# Mutating a minibinder against kinesin light chain

The target is kinesin light chain from Rotaria sp. Silwood1.

Target sequence: MSDILHREEKYNEVIDIHRQAVAMEKKRYSVDYMIIAYIFSTMGHIYSEQGKYESALEFQQQSLAILKQHLFSGHPDLNCLLNNIHYLLCRLEQLNDAIDYHRRALAMHEKYYPSYQASVAHI

Starting binder: DEDRKPYSSTFPRFFKRLPERLKEKIRKSKDDDDGKQLRLLLISLKILFSFFELLEKEREKKR

Here is the predicted structure of the unmutated complex.
């Protein structure tokens, strides 16, 4: 338990440092958008390790938007980022499917529970 | 329960882009507040990489 809480606290500390670095870079005379893009991708990865897949996806998409403007089509970094986005979309779809299944099960239980349970009990 | 990460083989190279670019900017920077922020970010990445290595070892133990 304490190791999990310590790890989550460290992830949040690193995320905060990354946010500060983006803010500082945006104020520089010559903004390095490549650094901003890689910071966003790193933040997205941290959020993914925390299971915060919606936040992770948002940052990876922001990174992609920048990298597409600076890297040629088919660049290995773009391909890696697209694979990460695909992974996150799959995780979000699986989570949404599980939530939908739970909602349908609750609705069915409320509507038909006495009839269903009585039937099972006699079998 | 297959948890293959899409970045297992290519992620180390992609992840190196940020520290490599940071080291270049730090080398060109003055010892000022901007340089201190870049060094802090680089240190935070070292911490992050150690956590990722620990997580991979934990996943290998569960196999």
């Amino acid at each position: 338990m304490s190791d999990i809480l310590h790890r989550e606290e460290k992830y949040n500390e690193v995320i905060d440092i990354h946010r500060q670095a983006v803010a500082m870079e945006k104020k520089r005379y010559s903004v390095d958008y490549m650094i901003i893009a890689y910071i966003f991708s790193t933040m997205g990865h941290i959020y993914s390790e925390q299971g915060k897949y919606e936040s992770a996806l948002e940052f990876q998409q922001q990174s992609l938007a920048i990298l597409k403007q600076h890297l040629f089509s088919g660049h290995p970094d773009l391909n890696c980022l697209l694979n990460n986005i695909h992974y996150l979309l799959c995780r979000l779809e699986q989570l949404n499917d599980a939530i939908d299944y739970h909602r349908r099960a609750l609705a069915m239980h409320e509507k038909y529970y006495p009839s269903y349970q009585a039937s099972v009990a006699h079998i | 329960d297959e948890d293959r990460k899409p970045y297992s083989s290519t992620f180390p190279r992609f992840f190196k882009r940020l520290p490599e670019r940071l080291k270049e900017k730090i080398r060109k920077s003055k010892d000022d507040d901007d340089g201190k922020q870049l060094r802090l970010l680089l240190i935070s990445l070292k911490i992050l990489f150690s956590f990722f290595e620990l997580l991979e070892k934990e996943r290998e133990k569960k196999r």

All structures and binding outcomes here are computed, and none has been checked by experiment.

## Trial 1: R21F

When it comes to R21F, predicted binding gets far worse. The binder's R21, in helix 1, lies against target D32, M34 and I35 and forms a salt bridge with D32. With phenylalanine there, the complex cannot be modelled reliably. A rigid, uncharged ring may be a poor substitute for a flexible cation beside an aspartate. The starting design remains the incumbent.

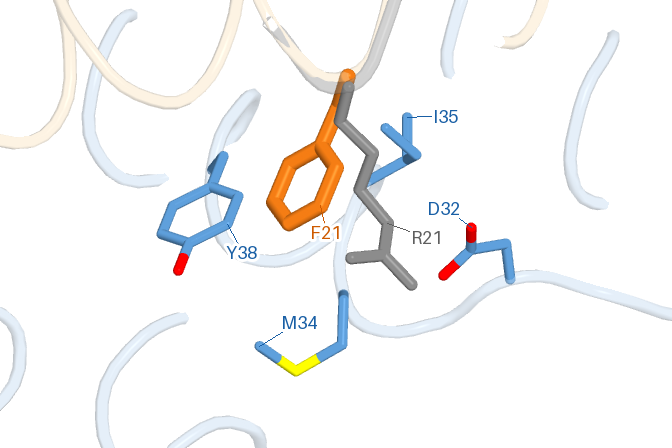
R21F beside target D32, M34, I35 and Y38, with the old side chain gray, the new one orange and target residues blue. Throughout, dashed lines are the polar contacts of just the one model drawn; the text goes by what most predictions agree on, which may be fewer bonds.

## Trial 2: Y7R

What Y7R does to predicted binding, relative to the incumbent, is essentially nothing. Y7, in the binder's N-terminal loop, touches target H45 and hydrogen-bonds to E49, whereas arginine finds no lasting partner. Binder K25 also loses its salt bridge to target D32. The tyrosine's contacts appear dispensable, but the mutation is not kept.

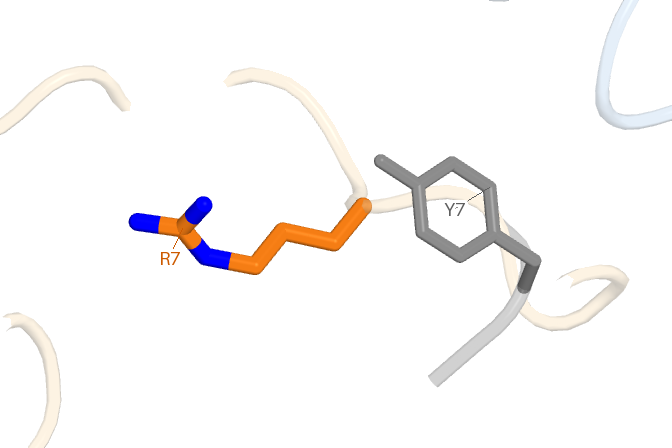
Y7R, with the old binder laid onto the new pose and no target residue close enough to draw.

## Trial 3: K25M + F52L

K25M + F52L in the binder greatly weakens predicted binding. K25, in helix 1, bridges to target D32 and touches I35, though it also sits near the like-charged R28. F52, in helix 2, rests against target H45 and E49. The variant has no dependable pose and is dropped. Either the lost charge or the lost ring could be responsible.

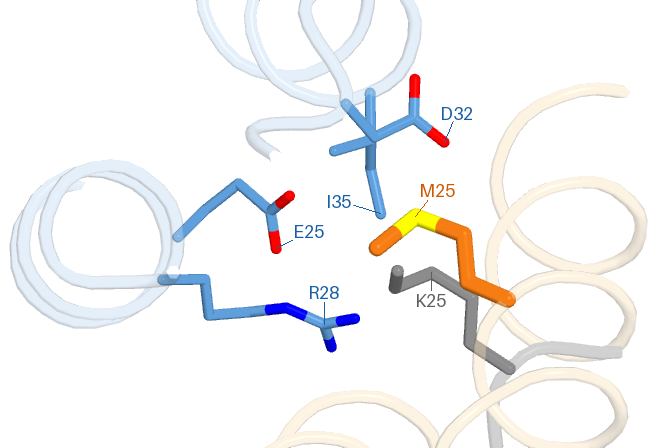
K25M near target E25, R28, D32 and I35.

## Trial 4: Y7L + F51W

If Y7L + F51W goes ahead, the incumbent is expected to be matched as a binder. Leucine at binder position 7 trades target H45 and E49 for N84 and Y87, while its neighbor P6 loses Y87. In helix 2, tryptophan meets the same target K10 and Y11 as phenylalanine did. The larger ring brings no new partners, and the incumbent stays.

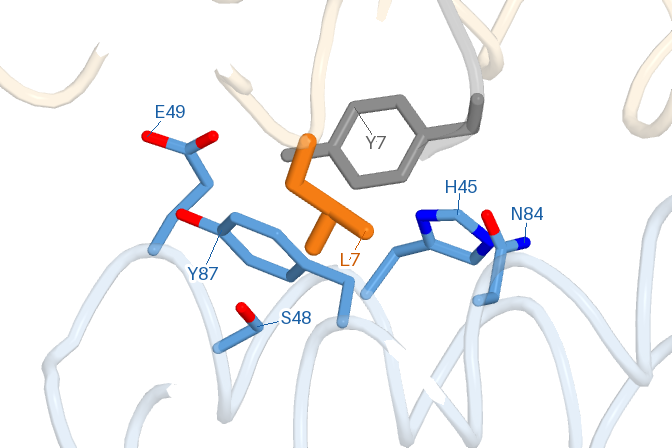
Y7L among target H45, S48, E49, N84 and Y87, with the old binder laid onto the new pose.

## Trial 5: L22F

Against the target, the L22F variant is predicted to perform far worse than the incumbent. The binder's L22, in helix 1, only grazes target I35, yet the variant cannot be docked with confidence. So faint a contact doesn't explain this. Perhaps the ring crowds the interface or disturbs the binder's own fold. Leucine stays.

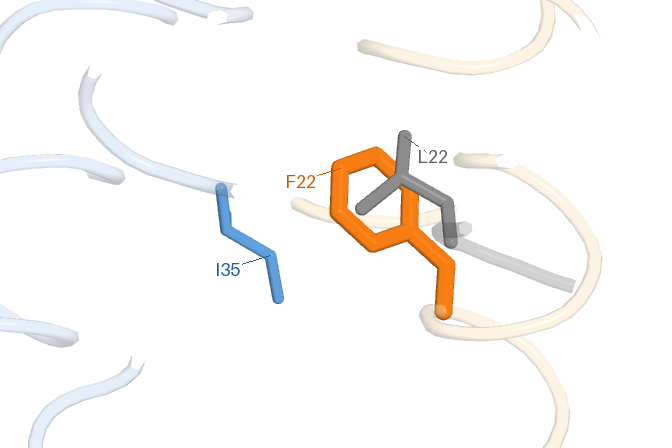
L22F next to target I35.

## Trial 6: K25I

With K25I, predicted binding gets much worse, and no reliable pose emerges. Isoleucine could in principle suit target I35 and relieve repulsion from R28, but it cannot pair with D32. Since this mutation comes alone, position 25 is clearly sensitive. Lost charge is a plausible reason, and beta-branching may also strain the helix. It is discarded.

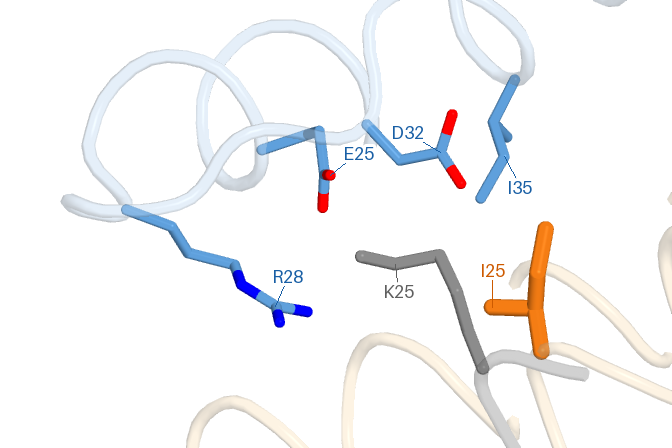
K25I beside target E25, R28, D32 and I35.

## Trial 7: K25L + S44D

What K25L + S44D does to predicted binding is reduce it sharply, leaving the pose uncertain. Leucine suits helices, but it too removes the binder's charge near target D32. Meanwhile, S44 in helix 2 faces target V14 and I17, a greasy spot where burying aspartate would probably be costly. Both are suspects, and neither is kept.

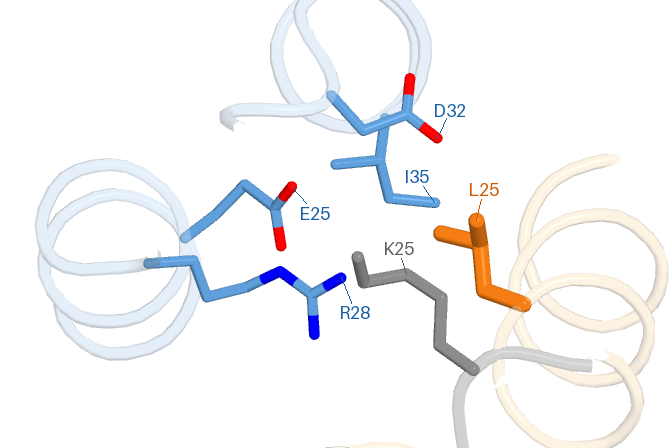
K25L with target E25, R28, D32 and I35.

## Trial 8: F51L

F51L in the binder strengthens predicted binding. Leucine keeps the ring's contacts with target K10 and Y11, while binder P6 and Y7 lose target Y87 and H45, respectively. These changes don't explain the gain, though a smaller, more flexible side chain may settle more easily against the lysine's stem and the tyrosine's ring. This variant becomes the incumbent.

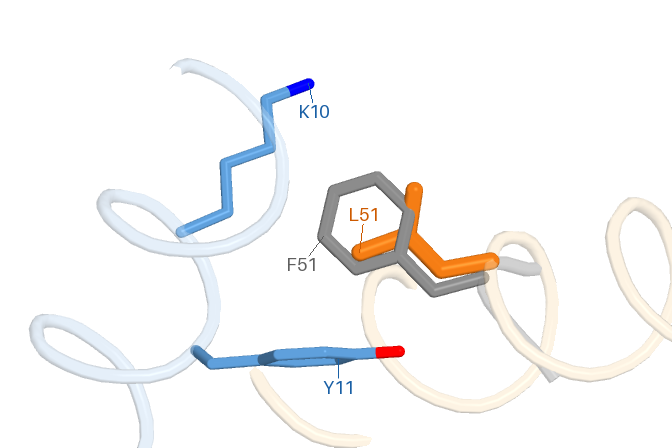
F51L against target K10 and Y11.

## Trial 9: R21L + K25R

If R21L + K25R goes ahead, it is predicted to tie with the incumbent. Leucine at binder position 21 gives up target D32, M34 and I35, retaining only Y38. Arginine at 25 preserves the salt bridges that lysine makes in the incumbent, to target E25 and D32, and adds contact with R28 despite their like charges.

So the salt bridge from position 21 can be spared in this setting, and its loss alone may not explain R21F. Keeping a cation at 25, by contrast, avoids the collapse seen with hydrophobic replacements. The incumbent is unchanged.

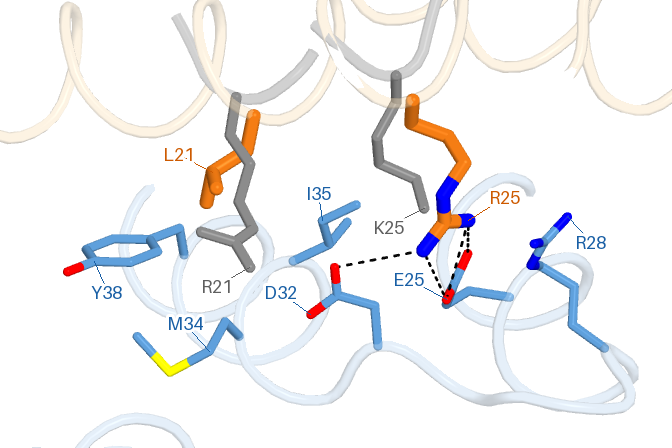
K25R and R21L among target E25, R28, D32, M34, I35 and Y38.

## Trial 10: S8I + L55R

Against the target, S8I + L55R is predicted to perform better than the incumbent. Binder loop position 8 has no stable target contact before or after. In helix 2, L55 leans on target R7, and its replacement puts a positive charge near that arginine, which looks unfavorable.

Elsewhere, binder E58 regains a salt bridge to target R7 and Y7 returns to target H45, while F15 loses target T42. The benefit may be indirect, and neither mutation can be credited alone. Both are carried forward.

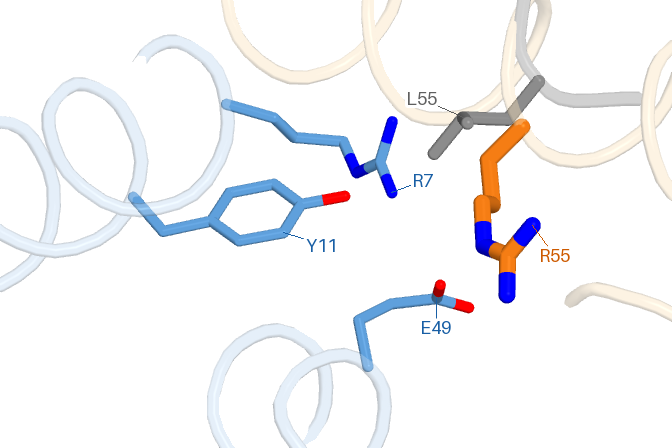
L55R near target R7, Y11 and E49.

## Trial 11: R4L + R17G

When it comes to R4L + R17G, predicted binding gets worse. Binder loop residue R4 has no settled partner, and leucine merely brushes target Y87. R17, in helix 1, lies along target Y38 and forms a salt bridge with D77, but glycine retains just a trace of the Y38 contact. That loss, along with glycine's tendency to loosen helices, is the likelier cause. The pair is dropped.

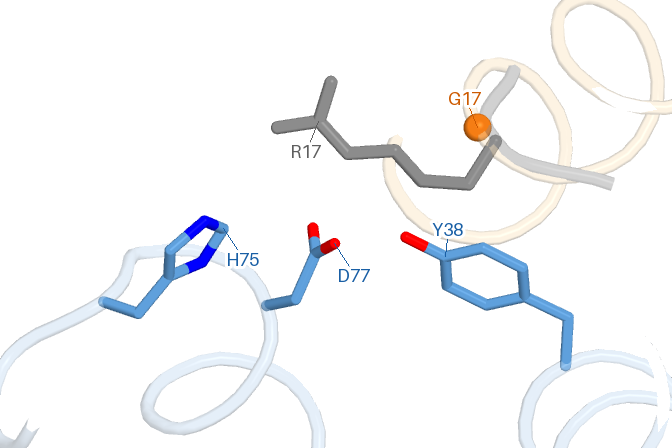
R17G by target Y38, H75 and D77.

## Trial 12: R17D + L40M

What R17D + L40M does to predicted binding is reduce it. Aspartate at binder position 17 loses target Y38 and turns attraction to D77 into repulsion. Methionine at 40, in helix 2, touches target I17 just as leucine did. Binder L18 and R21 also lose contact with target I39 and D32, respectively. The charge reversal looks the more likely culprit, and the incumbent holds.

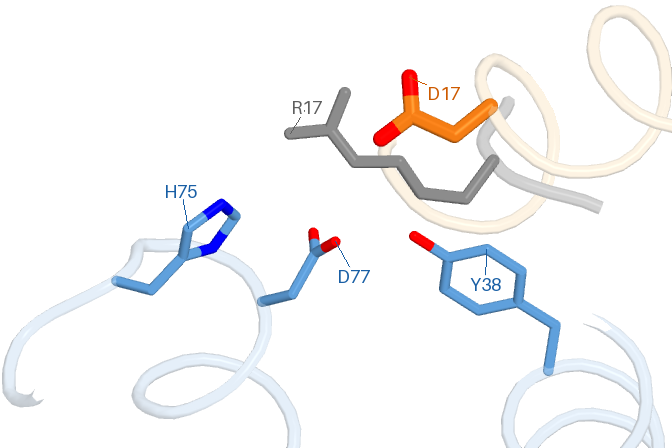
R17D facing target Y38, H75 and D77.

## Trial 13: L18F + F52E

L18F + F52E in the binder leaves predicted binding about as is. In helix 1, phenylalanine keeps leucine's contacts with target Y38 and I39 and adds I35, suiting this hydrophobic patch. At 52, glutamate swaps the ring's contacts with target Y11, H45, I46 and E49 for hydrogen bonds to Y11 and H45, but sits near the negative E49. Gains and losses may cancel, or both changes may be neutral. Neither is adopted.

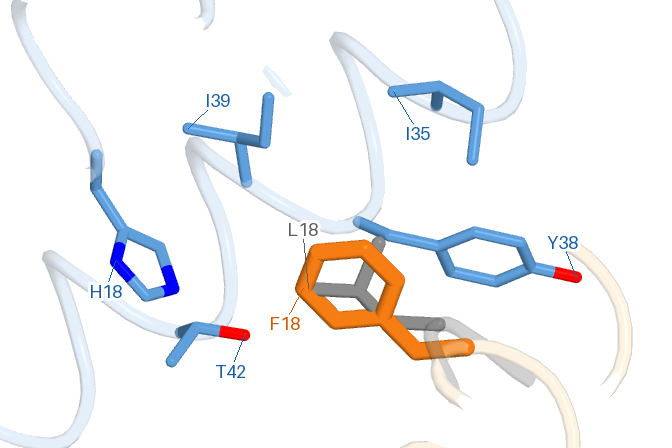
L18F among target H18, I35, Y38, I39 and T42.

## Trial 14: R17I + L51Y

If R17I + L51Y goes ahead, the incumbent is expected to be by far the better binder, so it stays. Isoleucine at binder position 17 keeps target Y38 but loses D77. Tyrosine at 51 still meets target K10 and Y11, but restores a ring where leucine outdid phenylalanine. Salt bridges from binder K25 to target D32 and from binder E58 to target R7 also vanish. Both mutations may contribute.

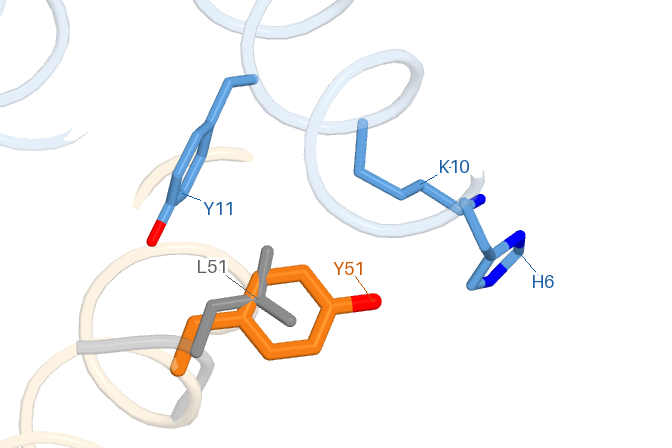
L51Y beside target H6, K10 and Y11.

## Trial 15: L41I + E58L

Against the target, L41I + E58L is predicted to perform far worse than the incumbent, with no trustworthy pose. The binder's L41, in helix 2, nestles among target I17, H18 and I39, where isoleucine's different branching might fit badly. Further along the helix, E58L removes the salt bridge to target R7. The two effects cannot be separated, and both mutations are dropped.

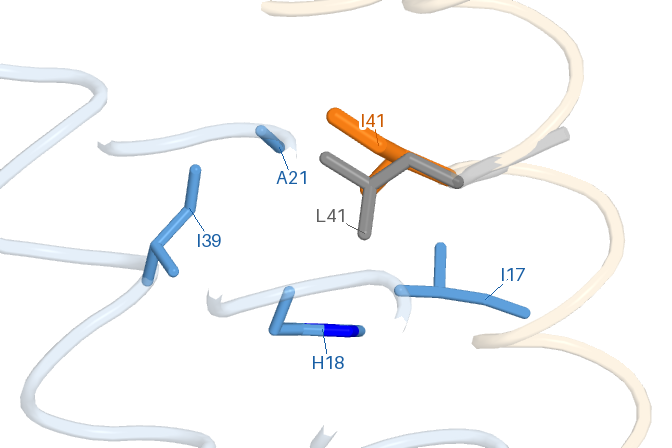
L41I among target I17, H18, A21 and I39.

## Trial 16: F11Y + L45F

With F11Y + L45F, predicted binding stays about where it was. In the binder's loop, tyrosine keeps phenylalanine's contact with target C80, and its hydroxyl finds no new partner. At 45, in helix 2, the side chain's contact shifts from target H18 to T42. Both sites seem to tolerate the extra bulk, but the incumbent stands.

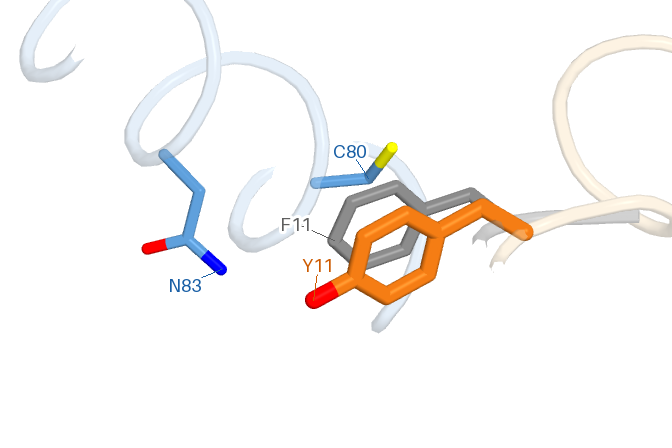
F11Y near target C80 and N83.

## Trial 17: D3A + S44A

What D3A + S44A does to predicted binding is improve it. The binder's D3 has no consistent target contact, whereas alanine tucks against target H86, Y87 and C90. Nearby, binder K5 gains a salt bridge to target E49 and P6 meets target N84, while Y7 lets go of target H45 and N84.

At binder position 44, alanine keeps target V14 and I17. It plausibly suits both the helix and those nonpolar partners better than serine does. Neither mutation is tested alone, and both are kept.

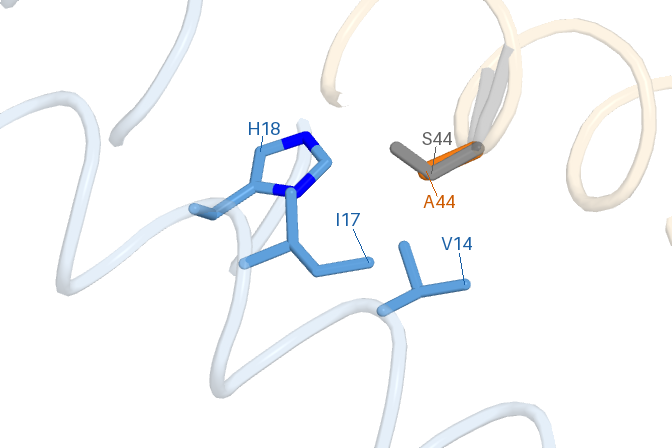
S44A against target V14, I17 and H18.

## The resulting design

The overall best carries D3A + S8I + S44A + F51L + L55R. Its modelled interface is confident, and it is predicted to bind far better than the starting design.

Final binder: DEARKPYISTFPRFFKRLPERLKEKIRKSKDDDDGKQLRLLLIALKILFSLFELREKEREKKR

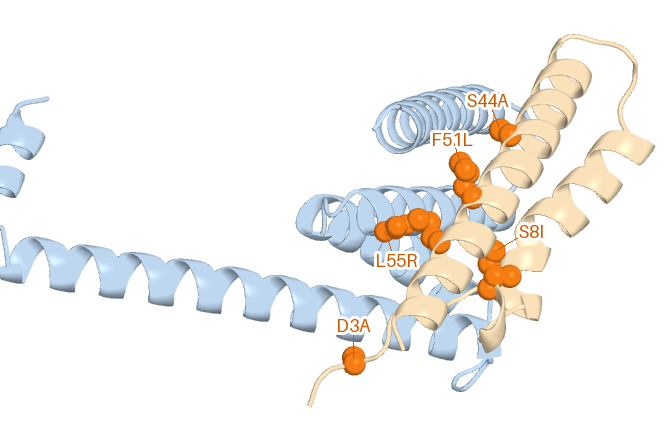
The whole final complex, with the target pale blue, the binder pale orange and side chains that differ from the start as orange spheres.

## What this target wants from a binder

The predictions favor a largely hydrophobic interface supported by salt bridges. On the binder's helix 1, F14, F15, L18 and L22 cover target I35, Y38, I39, H45 and C80. On helix 2, L40, L41, A44, L45 and L48 meet target Y11, V14, I17, H18, I39 and I46. F14, F15 and L48 are never mutated, so their importance is inferred from contacts alone.

For charge, the predictions favor arginine at binder position 17, opposite target D77, and lysine or arginine at 25, opposite target E25 and D32. Every variant lacking one of these cations fares worse, though only K25I isolates the effect. Binder D34 also pairs with target R28, and K5, R55 and R59 with target E49.

Modest side chains are favored at several sites: leucine at binder position 51 and, as a pair, alanines at 3 and 44. Extra bulk appears tolerated at 11, 18 and 45 without evident gain, and position 7 is forgiving.

The predictions argue against phenylalanine at binder positions 21 and 22 and hydrophobic residues at 25. With less certainty, because each comes with another mutation, they also disfavor an acid at 17 or 44, tyrosine at 51, isoleucine at 41 and leucine at 58.